# Substitutions in a minibinder against a DUF2787 protein

The target is a DUF2787 domain-containing protein from Vibrionales.

Target sequence: MSINTPVKTLFSKCSLPISVKLQTALLKHINTQSNQSGNHFTLNFRDTTYSAEAGGYHPVEIALQKDSAERWSIIYITDFAYMGNYYPELERSVDFDIGNNMAFFTGVGWQAIDAYGVNDFYKIWESNFLSYLDMESYDQIEVSS

Starting binder sequence: MRTKEEEERSLREFLRTIAELLRNSGKDFTVEELLELYRKIMGIDEPPVISEELMEELERIKR

The predicted pose of the binder on its target:
């Protein structure tokens, strides 16, 4: 039997049911793509063919911070979509703003992150995002700090 | 104060956007499930009722 340090123990607790699969994927991209100097990282997941006309996979931005105890926290997870009939613009469609304990949903607005239903929606959103990662739907994944 | 028209517009925006977000995953979801999510997040007692036209639009998005 091998003993592994679970990725979950590398992350601070939060109210959203963030999966180990997501945590693992985020750290993999940070460790392989960035120059690693610093404690704040932003990951941008892009389908460069996404447009208002053609559709496609929504851009996603995820921010992480490492504290002085070497623990990671996800600060926000933001999904964007083109909105507008005449001059579509890329706007926030869903935002899990963990750092401020708020969640945004287009058509609804900002809610407390622990509001009823937010965790259920998060599970659906995360499962969907991870499926898109598995399908290699994002042709550009950029890590910055 | 929100009017009934404003509430309908808000609901339509949520449903269209979330259906579009989820449609490429290959997972089945129903309009009823999206309505229940909206109900929970908005903190209202009853699921909203939507027009036949909006239902047809959402079914087109799901395909």
């Amino acid at each position: 039997m091998s003993i592994n340090t679970p990725v979950k123990t590398l992350f601070s607790k939060c109210s959203l049911p963030i999966s180990v699969k997501l945590q693992t994927a985020l750290l993999k991209h940070i460790n392989t793509q960035s120059n690693q100097s610093g404690n704040h990282f932003t990951l941008n997941f892009r389908d460069t063919t996404y447009s208002a006309e053609a559709g496609g996979y929504h851009p996603v931005e995820i921010a992480l911070q490492k504290d002085s105890a070497e623990r990671w926290s996800i600060i926000y997870i933001t999904d964007f979509a083109y909105m507008g009939n005449y001059y579509p613009e890329l706007e926030r469609s869903v935002d899990f703003d963990i750092g401020n304990n708020m969640a945004f949903f287009t058509g609804v607005g900002w809610q407390a992150i622990d509001a009823y239903g937010v965790n259920d929606f998060y599970k659906i959103w995360e499962s969907n995002f991870l499926s898109y990662l598995d399908m290699e739907s994002y042709d550009q994944i950029e890590v910055s700090s | 104060m929100r009017t009934k028209e404003e509430e309908e517009r808000s609901l339509r925006e949520f449903l269209r956007t979330i259906a579009e977000l989820l449609r490429n995953s290959g997972k089945d979801f129903t309009v009823e499930e999206l309505l229940e999510l909206y109900r929970k997040i908005m903190g209202i007692d009853e699921p909203p009722v939507i027009s036949e036209e909006l239902m047809e639009e959402l079914e087109r998005i799901k395909r």

All structures and binding outcomes described here are computed predictions, not measurements.

## The first helix and the loop after it

The first mutant is T17D+N24L. In the starting binder, which serves as the baseline, T17 in the first helix rests against target T106. N24 in the loop lies against target Y57 and Y132, with a backbone hydrogen bond to Y132. The pair is expected to hurt binding. D17 gains a hydrogen bond to target S93, but L24 loses the bond to Y132, and binder S10 and E13 release target G107 and T106, respectively. These losses probably outweigh the gain.

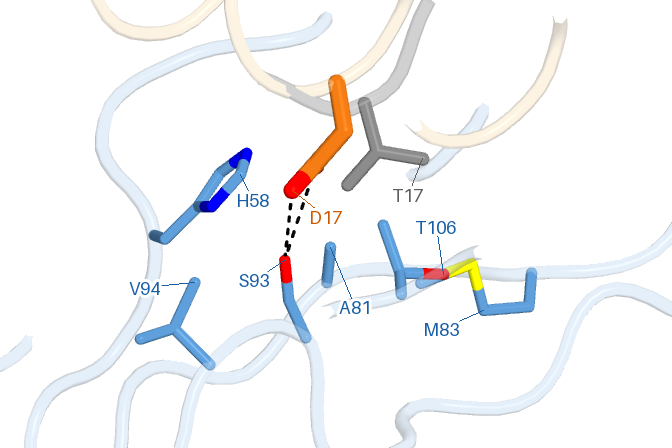
T17D near target H58, S93 and T106, with the old side chain in gray, the new one in orange and target residues in blue. In every panel, a dashed line is a polar contact in that particular model; some don't hold up in repeat predictions, and the text doesn't count them.

## The second helix and the shared binding face

N24K+K40E replaces the same loop residue along with K40, which touches target Y116 and G117 and forms a salt bridge with D120. This mutant is computed to be strongly unfavorable, and no reliable bound arrangement emerges. Placing an acid beside D120 plausibly turns attraction into repulsion, although N24K may contribute.

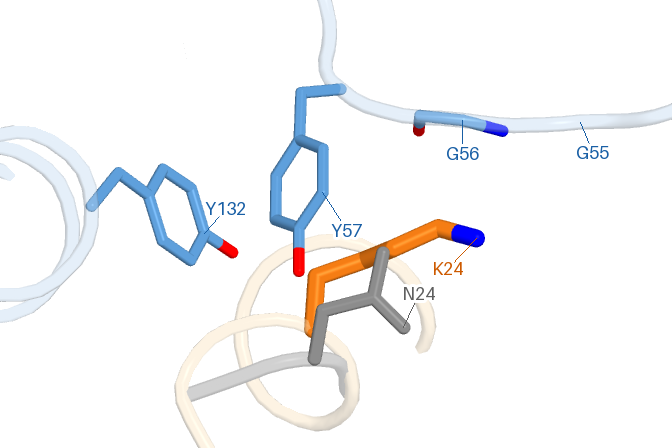
N24K beside target G56, Y57 and Y132.

In E13D+K40E+I41T, the charge reversal is joined by substitutions at E13, which hydrogen bonds to target T106, and I41, which contacts target F105 and G117. The combination is expected to hurt greatly. The binder's placement becomes uncertain, perhaps because it gives up both the salt bridge and some of the nonpolar surface next to it.

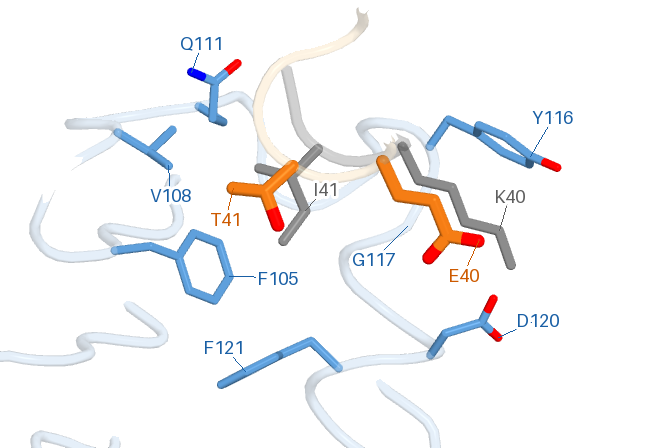
I41T+K40E laid onto the baseline pose, near target F105, G117 and D120.

E13N+T17V+I41Q alters the residues resting on target T106 and the isoleucine against F105, leaving K40 alone. It is computed to be highly unfavorable, with no dependable pose. Glutamine's polar amide may suit the surface around F105 poorly, but the effects of the substitutions cannot be separated.

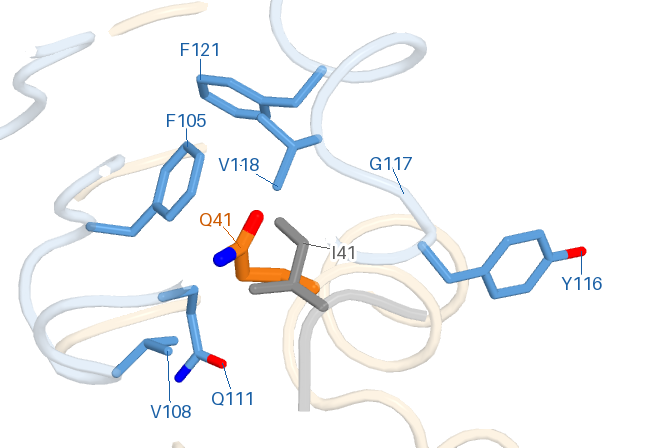
I41Q overlaid on the baseline pose among target F105, V108 and G117.

Next comes F14N+L37F+K40R. Binder F14 lies against target F105 and V108, L37 meets target D120, F121 and I124, and K40 pairs with D120. Together the substitutions are expected to hurt severely, and the complex cannot be modelled with confidence. Arginine preserves the positive charge, so the likelier causes are the loss of a hydrophobic ring at position 14 or crowding at position 37.

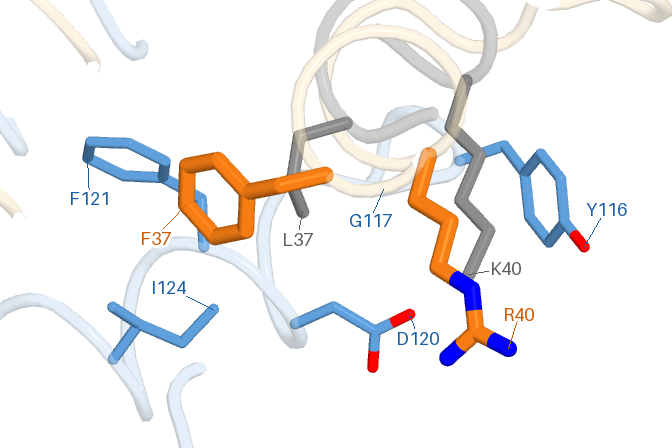
K40R+L37F placed on the baseline pose beside target D120, F121 and I124.

N24L+I41S changes the loop contact with target Y57 and Y132 and the helix contact with F105 and G117. The computed effect is very unfavorable, leaving no well-defined binding mode. Since the first mutant retains a pose with N24L, suspicion falls on serine, which is small and polar where isoleucine offers hydrophobic bulk.

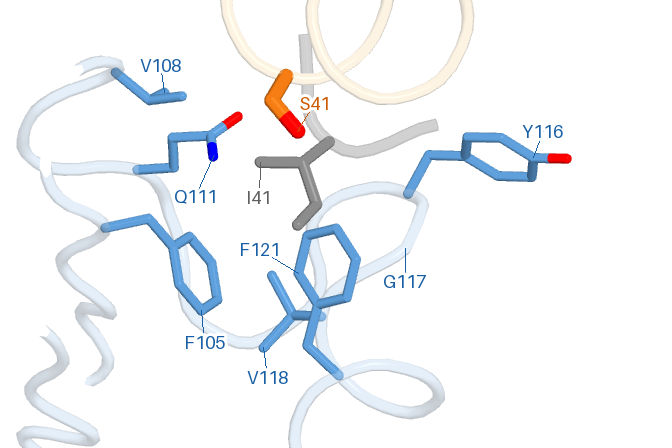
I41S near target F105, V108 and G117.

## The end of the first helix and its partners

E13D+E20R+L21T shortens E13 beside target T106 and replaces E20, which only grazes target H58. It also removes L21, which nestles against target H58, D79 and W125 while its backbone hydrogen bonds to N128 and Y132. This mutant is expected to hurt substantially. T21 hydrogen bonds to H58 and keeps the backbone bond to Y132, but the leucine's packing is gone, and D13 and R20 hardly reach the target. Binder S10 and L37 also lose contacts. A polar bond at position 21 seems a poor exchange for covering the tryptophan.

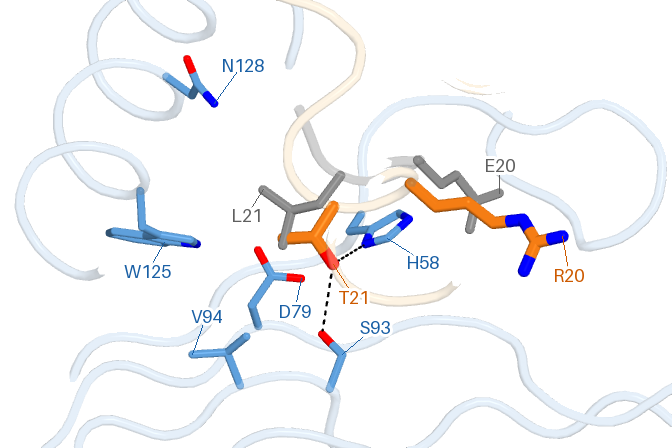
L21T+E20R beside target H58, D79 and W125.

In the baseline, binder F14 touches target F105 and V108, L22 touches target I124 and N128, and I41 touches target F105 and G117. Replacing them in F14V+L22S+I41N is computed to be strongly unfavorable. No trustworthy pose results. Each substitution takes away nonpolar surface, so too little may remain to seat the helices.

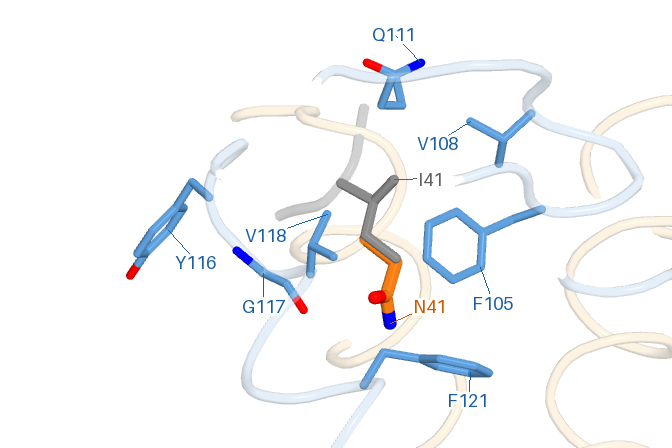
I41N superimposed on the baseline pose near target F105, V108 and G117.

N24Q+K40E lengthens the amide side chain next to target Y57 and Y132 and reverses the charge facing D120. It is expected to hurt badly, and the binder finds no clear position. Every mutant carrying K40E fares this way, even with a partner as conservative as N24Q, which suggests that the charge opposite D120 matters.

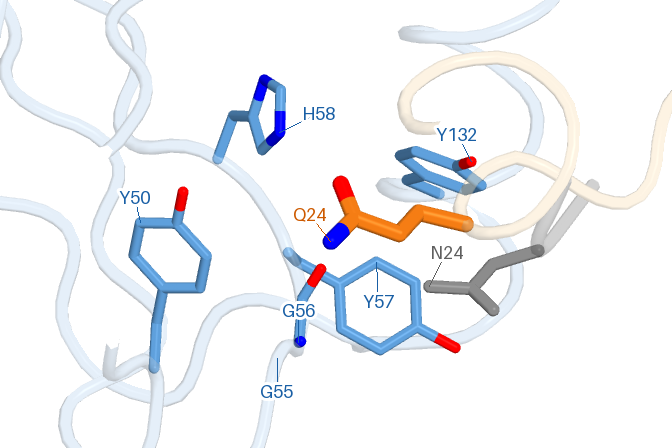
N24Q laid onto the baseline pose beside target G56, Y57 and Y132.

E13A+L22V trims the side chain bonded to target T106 and the one lying against I124 and N128. The pair is computed to be unfavorable, so the starting design remains the baseline. A13 and V22 make only glancing contact. Binder S25 now touches target N128, but L21 loses its packing with target H58 and D79 and its backbone bond to N128. Valine may be too short to support this end of the helix.

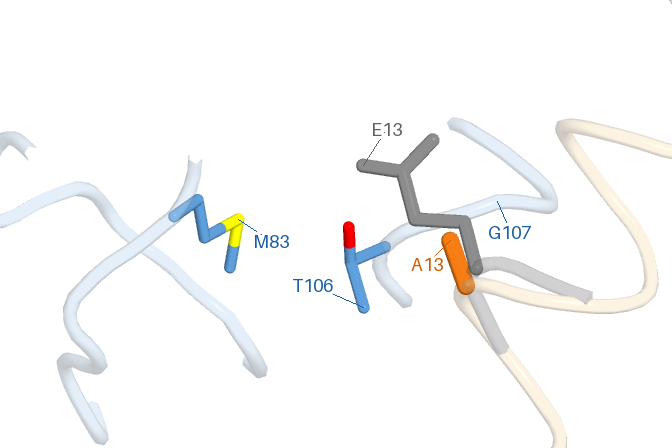
E13A near target M83, T106 and G107.

## Along both helices

T17S+L35K removes a methyl group from the residue on target T106 and puts a charge at position 35, which has no persistent contact with the target. This mutant is expected to help, and it becomes the baseline. S17 still touches T106 and K35 stays out of the interface, while binder S10 and E13 loosen their hold on target G107 and T106. The contacts do not explain the gain, and neither substitution can be credited alone.

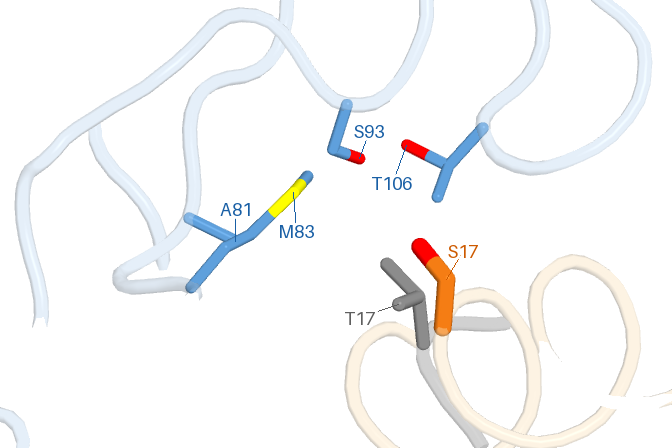
T17S beside target A81, S93 and T106.

E13A+E20D+I41L is built on this new baseline. Here E13 only brushes target T106 and G107, and E20 only brushes target H58. I41 contacts target F105 and G117 and shares a hydrogen bond with Y116, backbone to backbone. The mutant is computed to be favorable, and all its substitutions are carried forward.

L41 lacks that backbone bond but reaches target V108 and V118 as well as F105 and G117. D20 hydrogen bonds to H58, binder F14 gains contact with target F121, and A13 remains peripheral. Leucine branches farther from the backbone than isoleucine and may fit this hydrophobic patch better, though the new bond to H58 could matter as much.

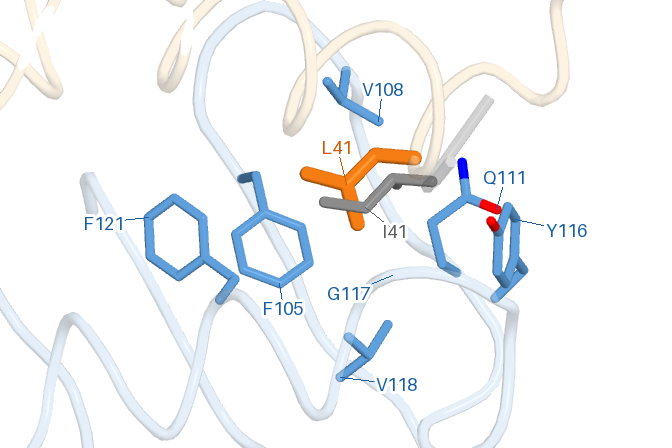
I41L among target F105, V108, G117 and V118.

S10L+F14Q+L41I returns position 41 to isoleucine. It also replaces S10, now hydrogen bonded to the backbone of target G107, and F14, which contacts target F105, V108 and F121. These changes are expected to hurt greatly, and the bound geometry is unresolved. Earlier baselines tolerate isoleucine, so the lost aromatic ring or the lost serine hydroxyl more probably accounts for so large an effect.

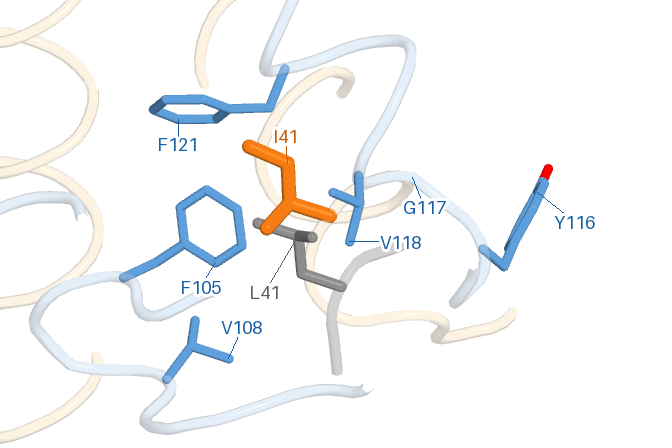
L41I overlaid on the baseline pose near target F105, V108 and V118.

L21M+L41E exchanges the leucine against target H58, D79 and W125 and the leucine against F105, V108, G117 and V118. The result is computed to be highly unfavorable, without a convincing pose. Burying a carboxylate among nonpolar groups is costly, and this explanation fits the other mutants with polar residues at position 41. The effect of methionine alone remains unknown.

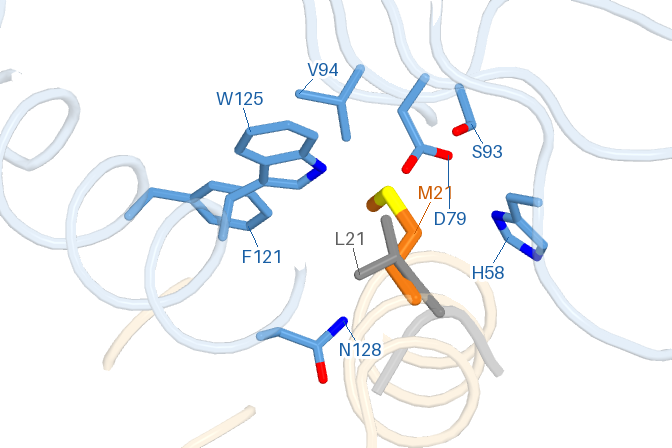
L21M placed on the baseline pose beside target H58, D79 and W125.

## The connecting loop and its flanking helices

K27V+F29V changes the binder's loop, where K27 hydrogen bonds to target S127 and F29 makes no lasting contact. The pair is expected to help, and both valines join the baseline. V27 lies against target S127 and N128, and V29 reaches target I124.

Other contacts shift as well. Binder S17 gains a hydrogen bond to target S93 and L37 meets target G117, while L21 leaves target D79, and binder N24 and S25 lose hydrogen bonds to target G56 and Y132. Compact nonpolar side chains may let the loop settle more closely against the target helix.

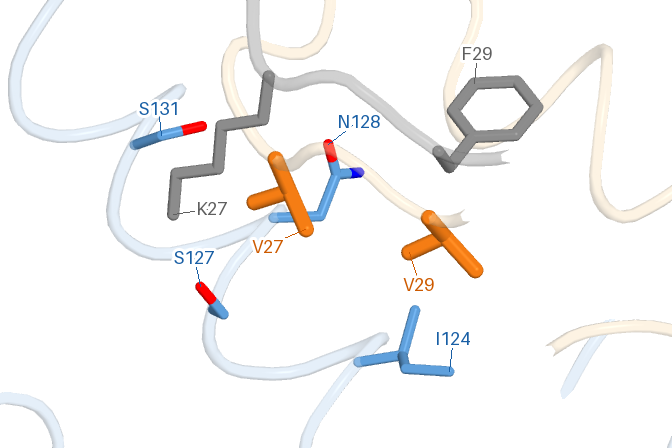
K27V+F29V along target I124, S127, N128 and S131.

F14Q+V27I+K40Y replaces the ring touching target V108 and F121, the valine on S127 and N128, and the lysine paired with D120. It is computed to be strongly unfavorable, and the binder cannot be placed reliably. Tyrosine cannot form the salt bridge, and glutamine offers less hydrophobic surface than phenylalanine. Either loss seems a likelier cause than the modest enlargement at position 27.

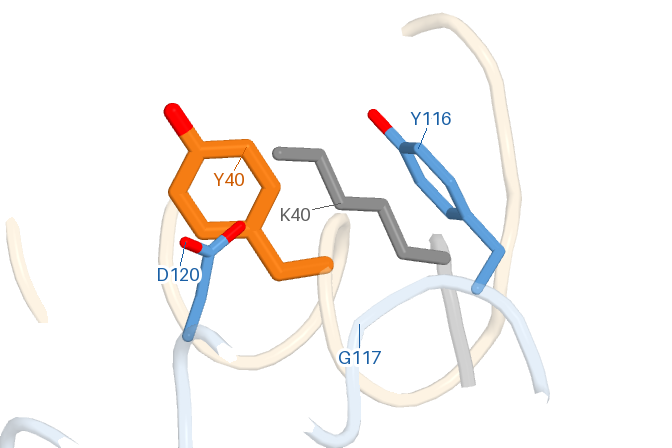
K40Y near target Y116, G117 and D120.

D20N+L21K+S25D alters the hydrogen bond partners of target H58 and N128, binder D20 and S25, along with L21, which sits against target H58 and W125. This mutant is expected to hurt and is not kept. N20 touches H58 without the hydrogen bond, K21 only skims its surroundings, and D25 has just a faint contact with target M135. Binder L37 trades target G117 for I124. As with threonine, a polar replacement at position 21 appears unable to reproduce leucine's fit, although the lost hydrogen bonds may share the blame.

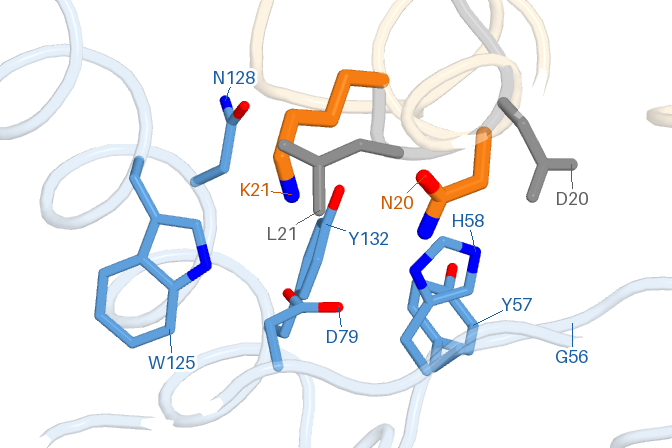
L21K+D20N beside target H58, D79, W125 and Y132.

## The whole interface

The best design overall carries E13A+T17S+E20D+K27V+F29V+L35K+I41L. Its binding is computed to be far more favorable than that of the starting design, and its interface is predicted with confidence.

Final binder sequence: MRTKEEEERSLRAFLRSIADLLRNSGVDVTVEELKELYRKLMGIDEPPVISEELMEELERIKR

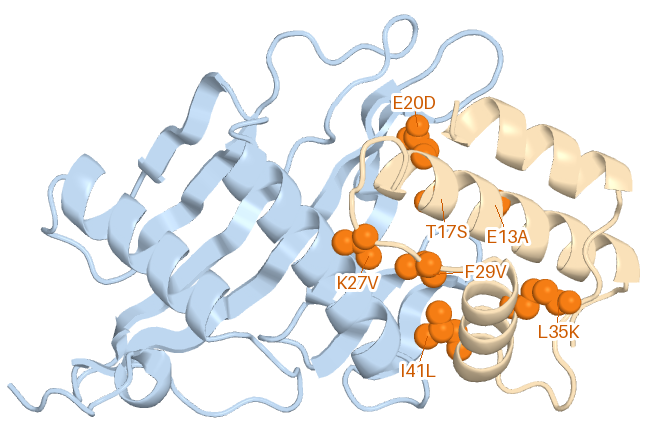
The final complex, with the target in pale blue, the binder in pale orange and the side chains that differ from the start as orange spheres.

The predictions favor a binder that covers the target's nonpolar surface with both helices. Binder F14, I18, L37, L41 and M42 together cover target F105, V108, G117, V118 and F121. Binder L21 lies against target H58 and W125, and L22 against target I124 and N128. Small hydrophobic residues at loop positions 27 and 29 extend this contact along the target helix.

Around that core, the predictions favor lysine at position 40 opposite target D120, and short polar side chains that make hydrogen bonds: binder S10, S17, D20 and S25 pair with target G107, S93, H58 and N128, respectively. Position 13 can be as small as alanine.

They disfavor an acid at position 40, polar or charged residues at positions 14, 21 and 41, and shorter side chains at position 22. Because every mutant combines substitutions, these preferences are inferences, best supported where a pattern recurs with different partners, as it does at positions 14, 40 and 41.